Designing a minibinder against a DUF1971 protein

A histidine sits in an exposed loop of the target, a DUF1971 domain-containing protein from Endozoicomonas, at a site it shares with lysines, prolines and aromatic side chains. The starting design is a helical minibinder of 89 residues.

Target sequence, possibly one domain of the protein: MNSLPDHVMAYKKTPVFTQGSMPPGLLKTHKTKQGVWGVLSVLEGSVVFCPEQEDAKKIKLSAGDQWVIQPDQEHHLELDGLVSCYVEFYK

Starting binder sequence: MEKKIEEAKEKMKKMNEKEKLEFAKEFMKEMYKYYLKKAKLSKKARKKLLKAYIQFLIQAPFLLPFGVDAIANNILGFVELYKKIVKNQ

The predicted pose of the binder on its target:
Amino acid sequence: MNSLPDHVMAYKKTPVFTQGSMPPGLLKTHKTKQGVWGVLSVLEGSVVFCPEQEDAKKIKLSAGDQWVIQPDQEHHLELDGLVSCYVEFYK
Amino acid sequence: MEKKIEEAKEKMKKMNEKEKLEFAKEFMKEMYKYYLKKAKLSKKARKKLLKAYIQFLIQAPFLLPFGVDAIANNILGFVELYKKIVKNQ
Repeated sequence: MNSLPDHVMAYKKTPVFTQGSMPPGLLKTHKTKQGVWGVLSVLEGSVVFCPEQEDAKKIKLSAGDQWVIQPDQEHHLELDGLVSCYVEFYK
Repeated sequence: MEKKIEEAKEKMKKMNEKEKLEFAKEFMKEMYKYYLKKAKLSKKARKKLLKAYIQFLIQAPFLLPFGVDAIANNILGFVELYKKIVKNQ
């Protein structure tokens, strides 16, 4: 289930965030709006993706990794040192 | 302040994306002005607060796909930063 549907199109991309510029809003519980997918891409270092549904496991993402953020999926990020990353949104 | 942020979040839920962004920017502008006056800040502390405010303005449009929760959380992060700045100067 960790892939984009064939029918969604990219429409917005964040700037690159680092450990020093990471929006605090992403470090606490949030979710994308209905119908909006995200792809988190890690360029340098690492970050932890923390889904918040019952029994979900944290996922460490390192340079070169991507993770699909599903619509309406509550989550937050955890910093674990140096990172450069960005999110591209699809709908 | 947390009460005011919760009220702002509830108001933004009823707004479209353009309105949310303008409301959030105006809210942050007034909060930034308030905090500049609230305590005597060193030159270094004022620079840190300005940097955080500018970073919020740059980041806010890109948080819209994450909804009002992300915007409100970002505003709360600014409050927490202010508290640390005042404590450490």

All structures and binding effects here come from computation, not from experiment.

The binder meets the site mainly with its third and fourth helices. Binder F66 lies against that histidine, H30, and against the target's L26, T32, V87 and F89, while binder E17, in the second helix, forms a salt bridge with target K33. Each design below mutates the binder and is compared with the current lead, the best design up to that point.

1. L81Q replaces a fourth-helix leucine that has no lasting contact with the target. The predicted effect is neutral. Glutamine makes no steady contact either, and binder N74 slips off target P23. The position seems to tolerate a polar side chain, but the starting design remains the lead.

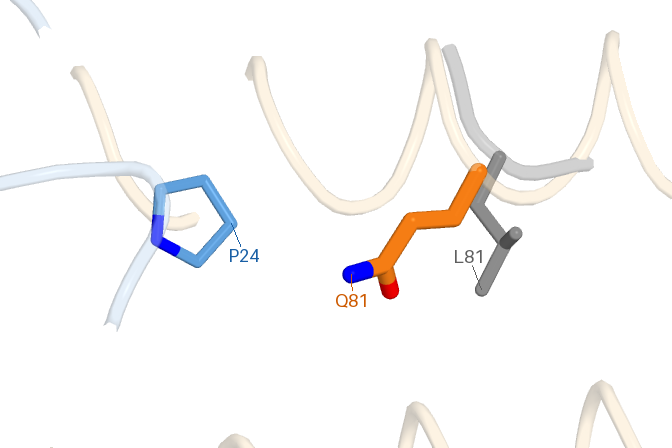
Binder mutation L81Q near target P24, with the old side chain in gray, the new one in orange and the target in blue. In every panel, a dashed line is a polar contact in that particular model; only those that persist from model to model count as bonds in the text.

2. N73E alters a fourth-helix asparagine that rests against target G25 and K28 and hydrogen-bonds to the backbone of T29. By the score, this design is level with the lead, which stays. Glutamate keeps only the contact with K28. A negative charge beside that lysine may make up for the missing hydrogen bond.

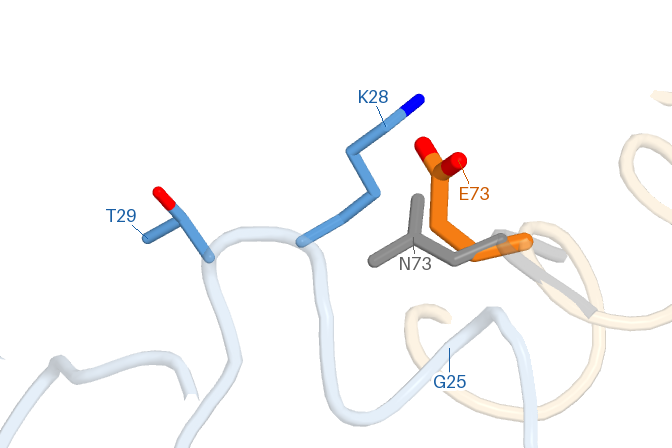
N73E with target G25, K28 and T29.

3. N73R puts a long, positive side chain in place of the same asparagine. The model finds this design less likely to bind, and it is dropped. Arginine keeps the bond to target T29 but leaves G25 and K28, and binder N74 loses its hydrogen bond to the G25 backbone. Its length and a charge matching that of K28 probably disturb the neighboring contacts.

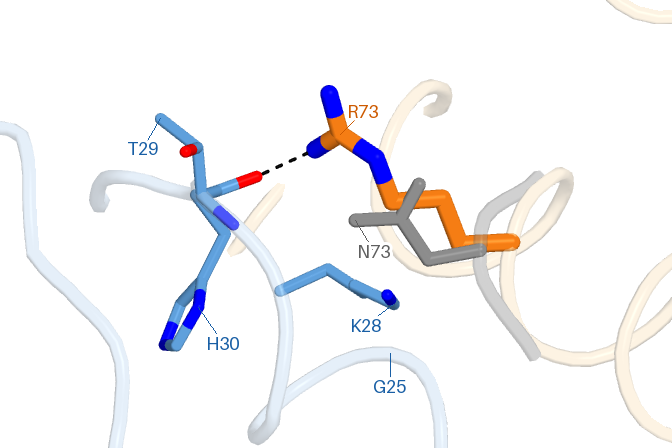
N73R with target G25, K28, T29 and H30.

4. K20Q removes the charge from a second-helix lysine that has no steady partner on the target. The predicted effect is positive, and this design becomes the current lead. Glutamine hydrogen-bonds to target K33, and binder P65 gains contact with target Y11. A neutral amide can accept a hydrogen bond from a lysine, whereas another lysine would repel it, which plausibly explains the gain.

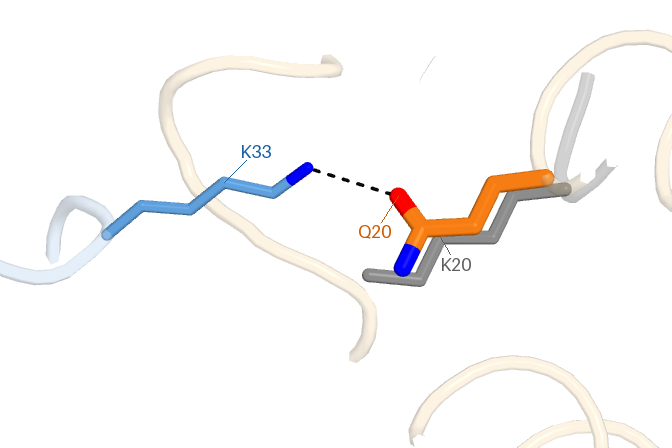
K20Q with target K33.

5. N74P changes a fourth-helix asparagine that touches target G25 and hydrogen-bonds to its backbone. The design is far inferior by the score and is discarded. Proline still touches G25 but cannot donate a hydrogen bond. It also lacks the backbone NH that a helix relies on, so local strain may add to the cost.

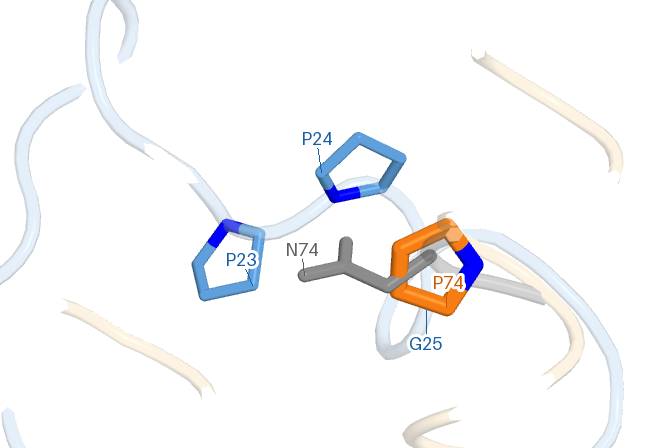
N74P with target P23, P24 and G25.

6. L76H swaps a fourth-helix leucine that only grazes target K28. The model rates it about as likely to bind as the lead, so the leucine stays. Histidine brushes K28 just as lightly. The position is probably too peripheral for this change to matter.

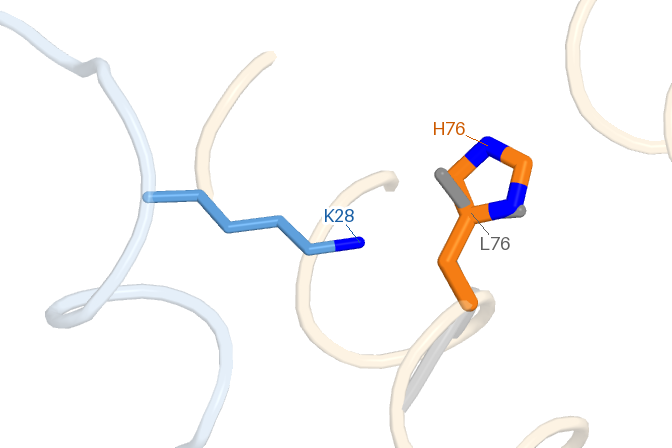
L76H with target K28.

7. L63Y enlarges a third-helix leucine that sits against target P23 and L26. Its predicted effect is negligible, and it is not kept. Tyrosine holds on to P23 but loses L26, while binder E17 gains a salt bridge with target K12. The gains and losses may cancel, leaving no advantage for the larger ring.

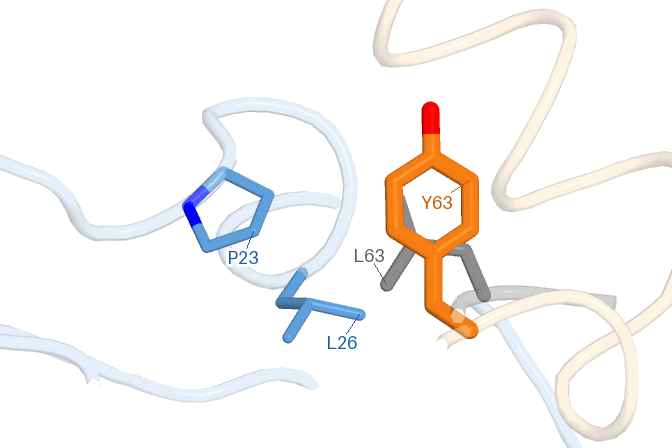
L63Y with target P23 and L26.

8. M28L replaces a second-helix methionine that lies away from the target. This design is superior by the score and takes over as the current lead, carrying K20Q with it. Leucine is also out of reach of the target, but binder F56, F62 and A70 gain contacts with target P24, K13 and H30, respectively, while binder F66 loses T32. The effect is presumably indirect, with the less flexible leucine perhaps changing how the binder's helices settle together.

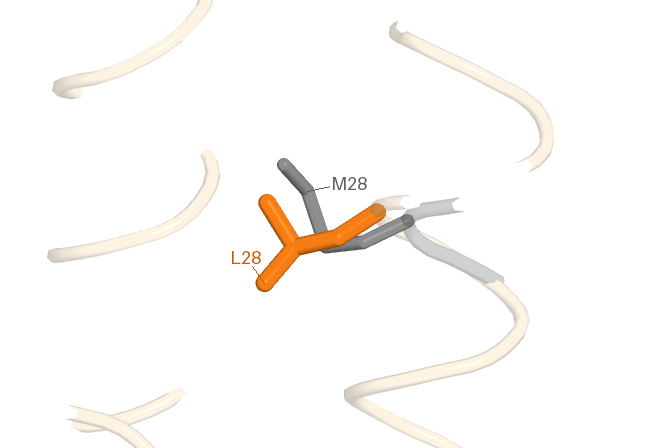
M28L, with no target residue close enough to be drawn.

9. N73D turns the amide that contacts target G25, K28 and T29 into an acid of similar size. The predicted effect is neither positive nor negative, so the lead is unchanged. Aspartate touches only K28, binder Q20 loses its bond to target K33, and binder D69 leaves target H30. Attraction to K28 may offset some of these losses, though no salt bridge forms.

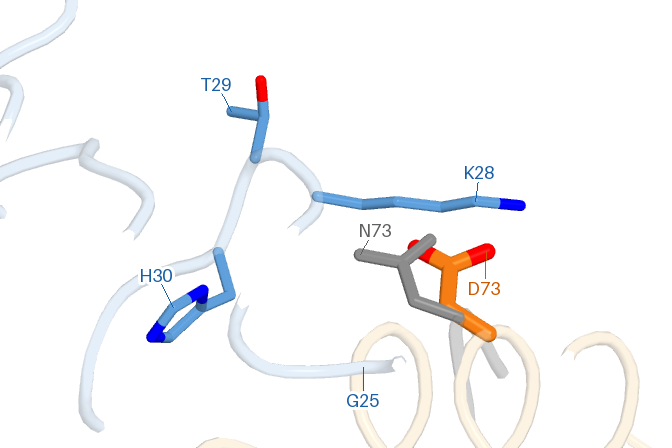
N73D with target G25, K28, T29 and H30.

10. P65L replaces a third-helix proline that nestles against target Y11, K12 and F89 and shares a backbone-to-backbone hydrogen bond with K33. By the model, the design is much less likely to bind, and it is rejected. Leucine reaches the same three residues, but the K33 bond disappears, as does the one from the backbone of binder P61 to target K12. Proline's compact, rigid ring probably provides a fit that hydrophobicity alone cannot.

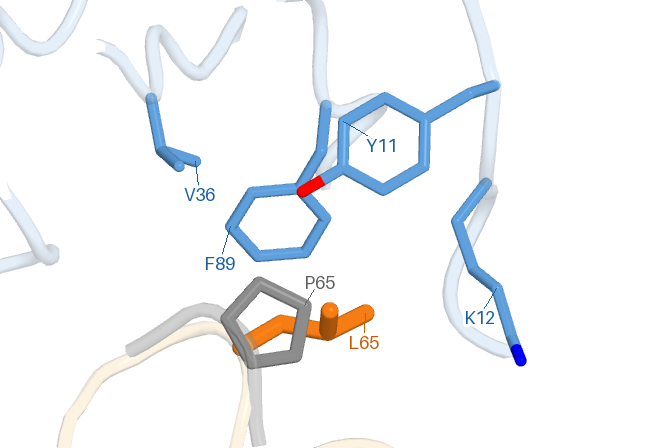
P65L with target Y11, K12, V36 and F89.

11. Q55T shortens a third-helix glutamine that leans on target S21. The score barely distinguishes this design from the lead, and glutamine is retained. Threonine makes no lasting contact with the target, which suggests that this touch at the rim contributes little.

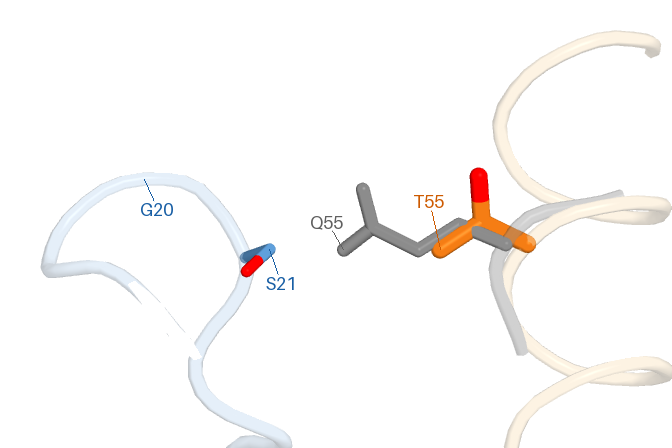
Q55T with target G20 and S21.

12. N73E now enters a binder carrying K20Q and M28L, where the asparagine still contacts target G25, K28 and T29. The predicted effect is negative, and the mutation is left behind. Glutamate again touches only K28, and the contacts of binder Q20 with target K33 and binder D69 with target H30 are lost. Aspartate gave up the same contacts without a clear penalty, so they do not explain the result. Comparison with design 2 suggests that a mutation's effect can depend on the rest of the binder.

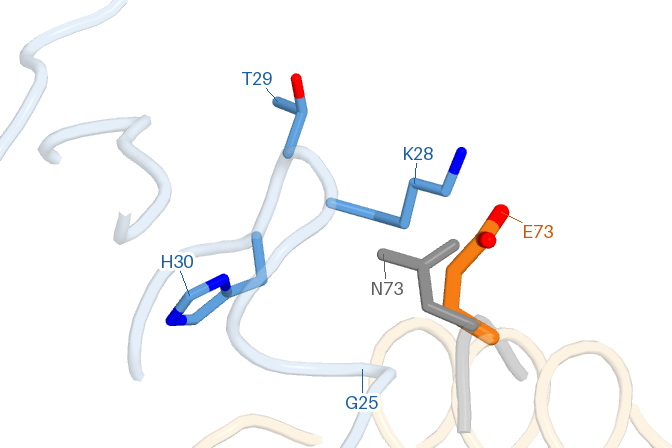
N73E with target G25, K28, T29 and H30.

13. L64E places an acid in the third helix, where leucine skims target K12 and K33. The design is neither superior nor inferior by the score and is not adopted. Glutamate forms salt bridges with both lysines, but binder E17 loses its hold on K33. The new acid may largely take over a job that was already being done.

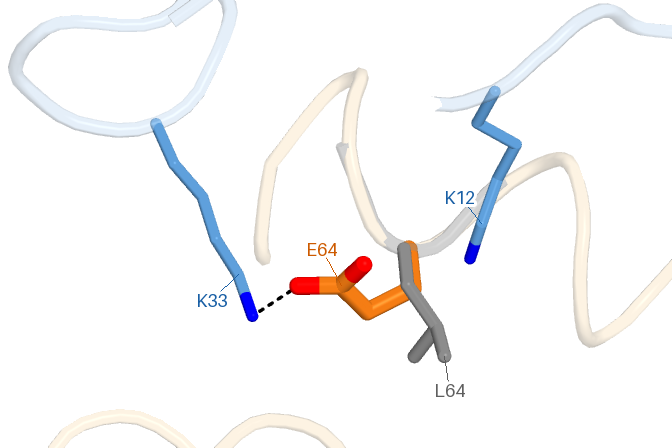
L64E with target K12 and K33.

14. Q59Y replaces a third-helix glutamine that lies against target P23 and hydrogen-bonds to the backbone of S21. This design is less likely to bind, by the model, so glutamine stays. Tyrosine spreads across target P15, F17 and S21 but gives up both the hydrogen bond and P23. The added aromatic contact apparently does not repay the loss of a well-placed polar one.

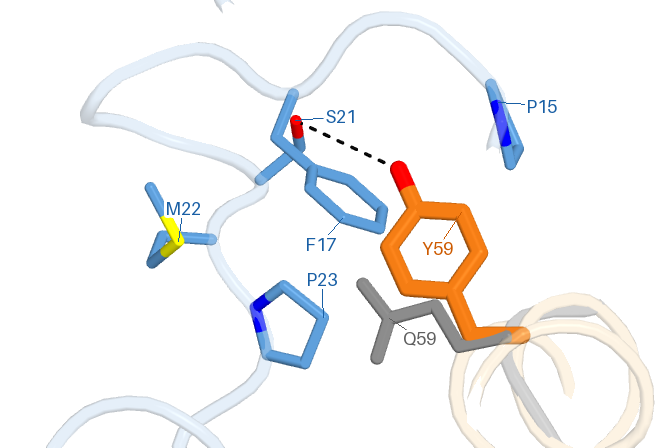
Q59Y with target P15, F17, S21, M22 and P23.

15. K9R exchanges one positive residue for another in the first helix, where the lysine has no regular contact with the target. The model finds the design more likely to bind, and it becomes the current lead, with K20Q and M28L retained. Arginine is also distant from the target, although binder F66 gains contact with target T14. The contacts offer little explanation, and any benefit is probably indirect.

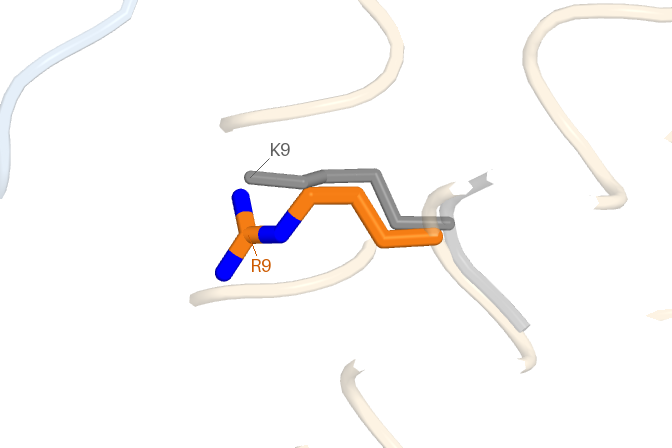
K9R, with no target residue close enough to be drawn.

16. A70N introduces a larger, polar side chain where a fourth-helix alanine meets target H30. The predicted effect is close to nil, and the lead stands. Asparagine leaves H30 and only brushes target G25 and L26. Binder E80 gains a salt bridge with target K28 while binder Q20 loses its bond to target K33, part of a reshuffle that seems to balance out.

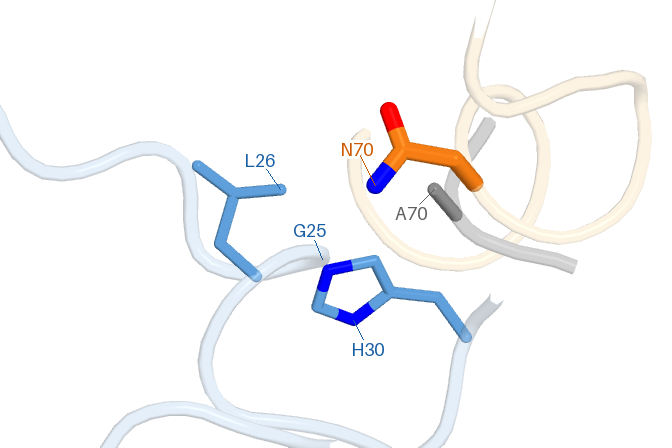
A70N with target G25, L26 and H30.

17. P65A substitutes a small side chain for the proline that touches target Y11, K12 and F89 and bonds through its backbone to K33. The predicted effect is strongly negative, so proline is kept. Alanine preserves the K33 bond and the F89 contact but loses Y11 and K12. Since leucine keeps the packing and alanine keeps the bond, yet both fare poorly, proline's value probably lies in the shape and rigidity that allow both at once.

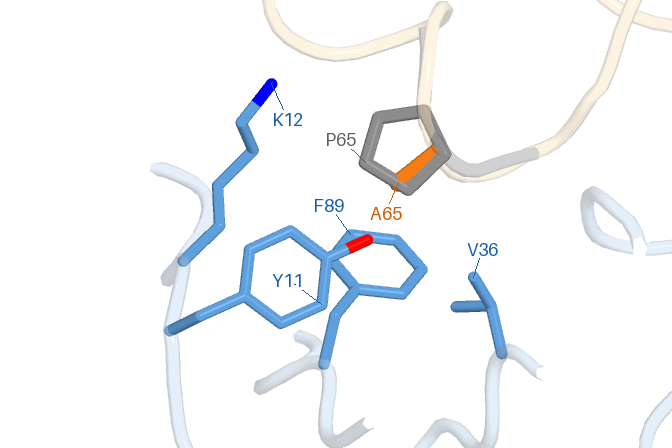
P65A with target Y11, K12, V36 and F89.

The best design overall is design 15, which combines K9R, K20Q and M28L. It is far superior to the starting design by the score, and its interface is predicted with confidence.

Final binder sequence: MEKKIEEAREKMKKMNEKEQLEFAKEFLKEMYKYYLKKAKLSKKARKKLLKAYIQFLIQAPFLLPFGVDAIANNILGFVELYKKIVKNQ

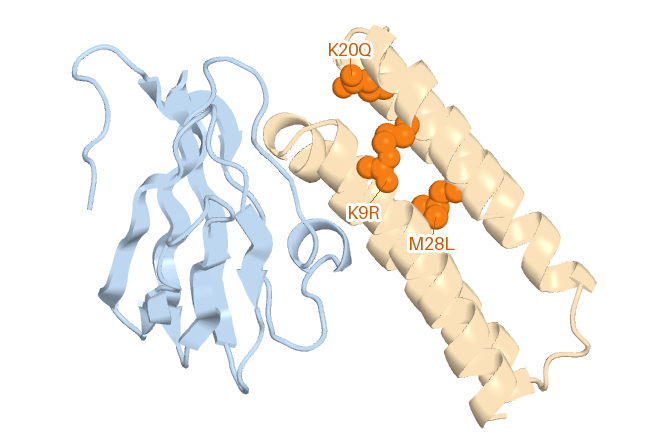
The final complex, with the target in pale blue, the binder in pale orange and the side chains that differ from the start as orange spheres.

The predictions favor a binder with a hydrophobic center and well-placed hydrogen bonds around it. Binder P65 should stay a proline, fitted against target Y11, K12 and F89 with its backbone bonded to K33. Beside it, binder F62 covers target K13, T14 and P15, and binder F66 reaches target T14, L26, H30, V87 and F89, although neither phenylalanine is tested by mutation. Binder L63 adds contact with target P23 and L26, where tyrosine does no better.

Around this center, the model favors neutral amides: binder Q59, N73 and N74 bond to the target backbone at S21, T29 and G25, respectively, and binder Q20 bonds to the side chain of target K33. Away from the interface, it prefers leucine at binder position 28 and arginine at position 9, for reasons that remain uncertain.

The predictions argue against leucine or alanine at binder position 65, proline at 74, tyrosine at 59, and positive charges at 20 or 73, near the target's lysines. Extra acids aimed at those lysines bring no predicted gain, and glutamate at binder position 73 can be a liability.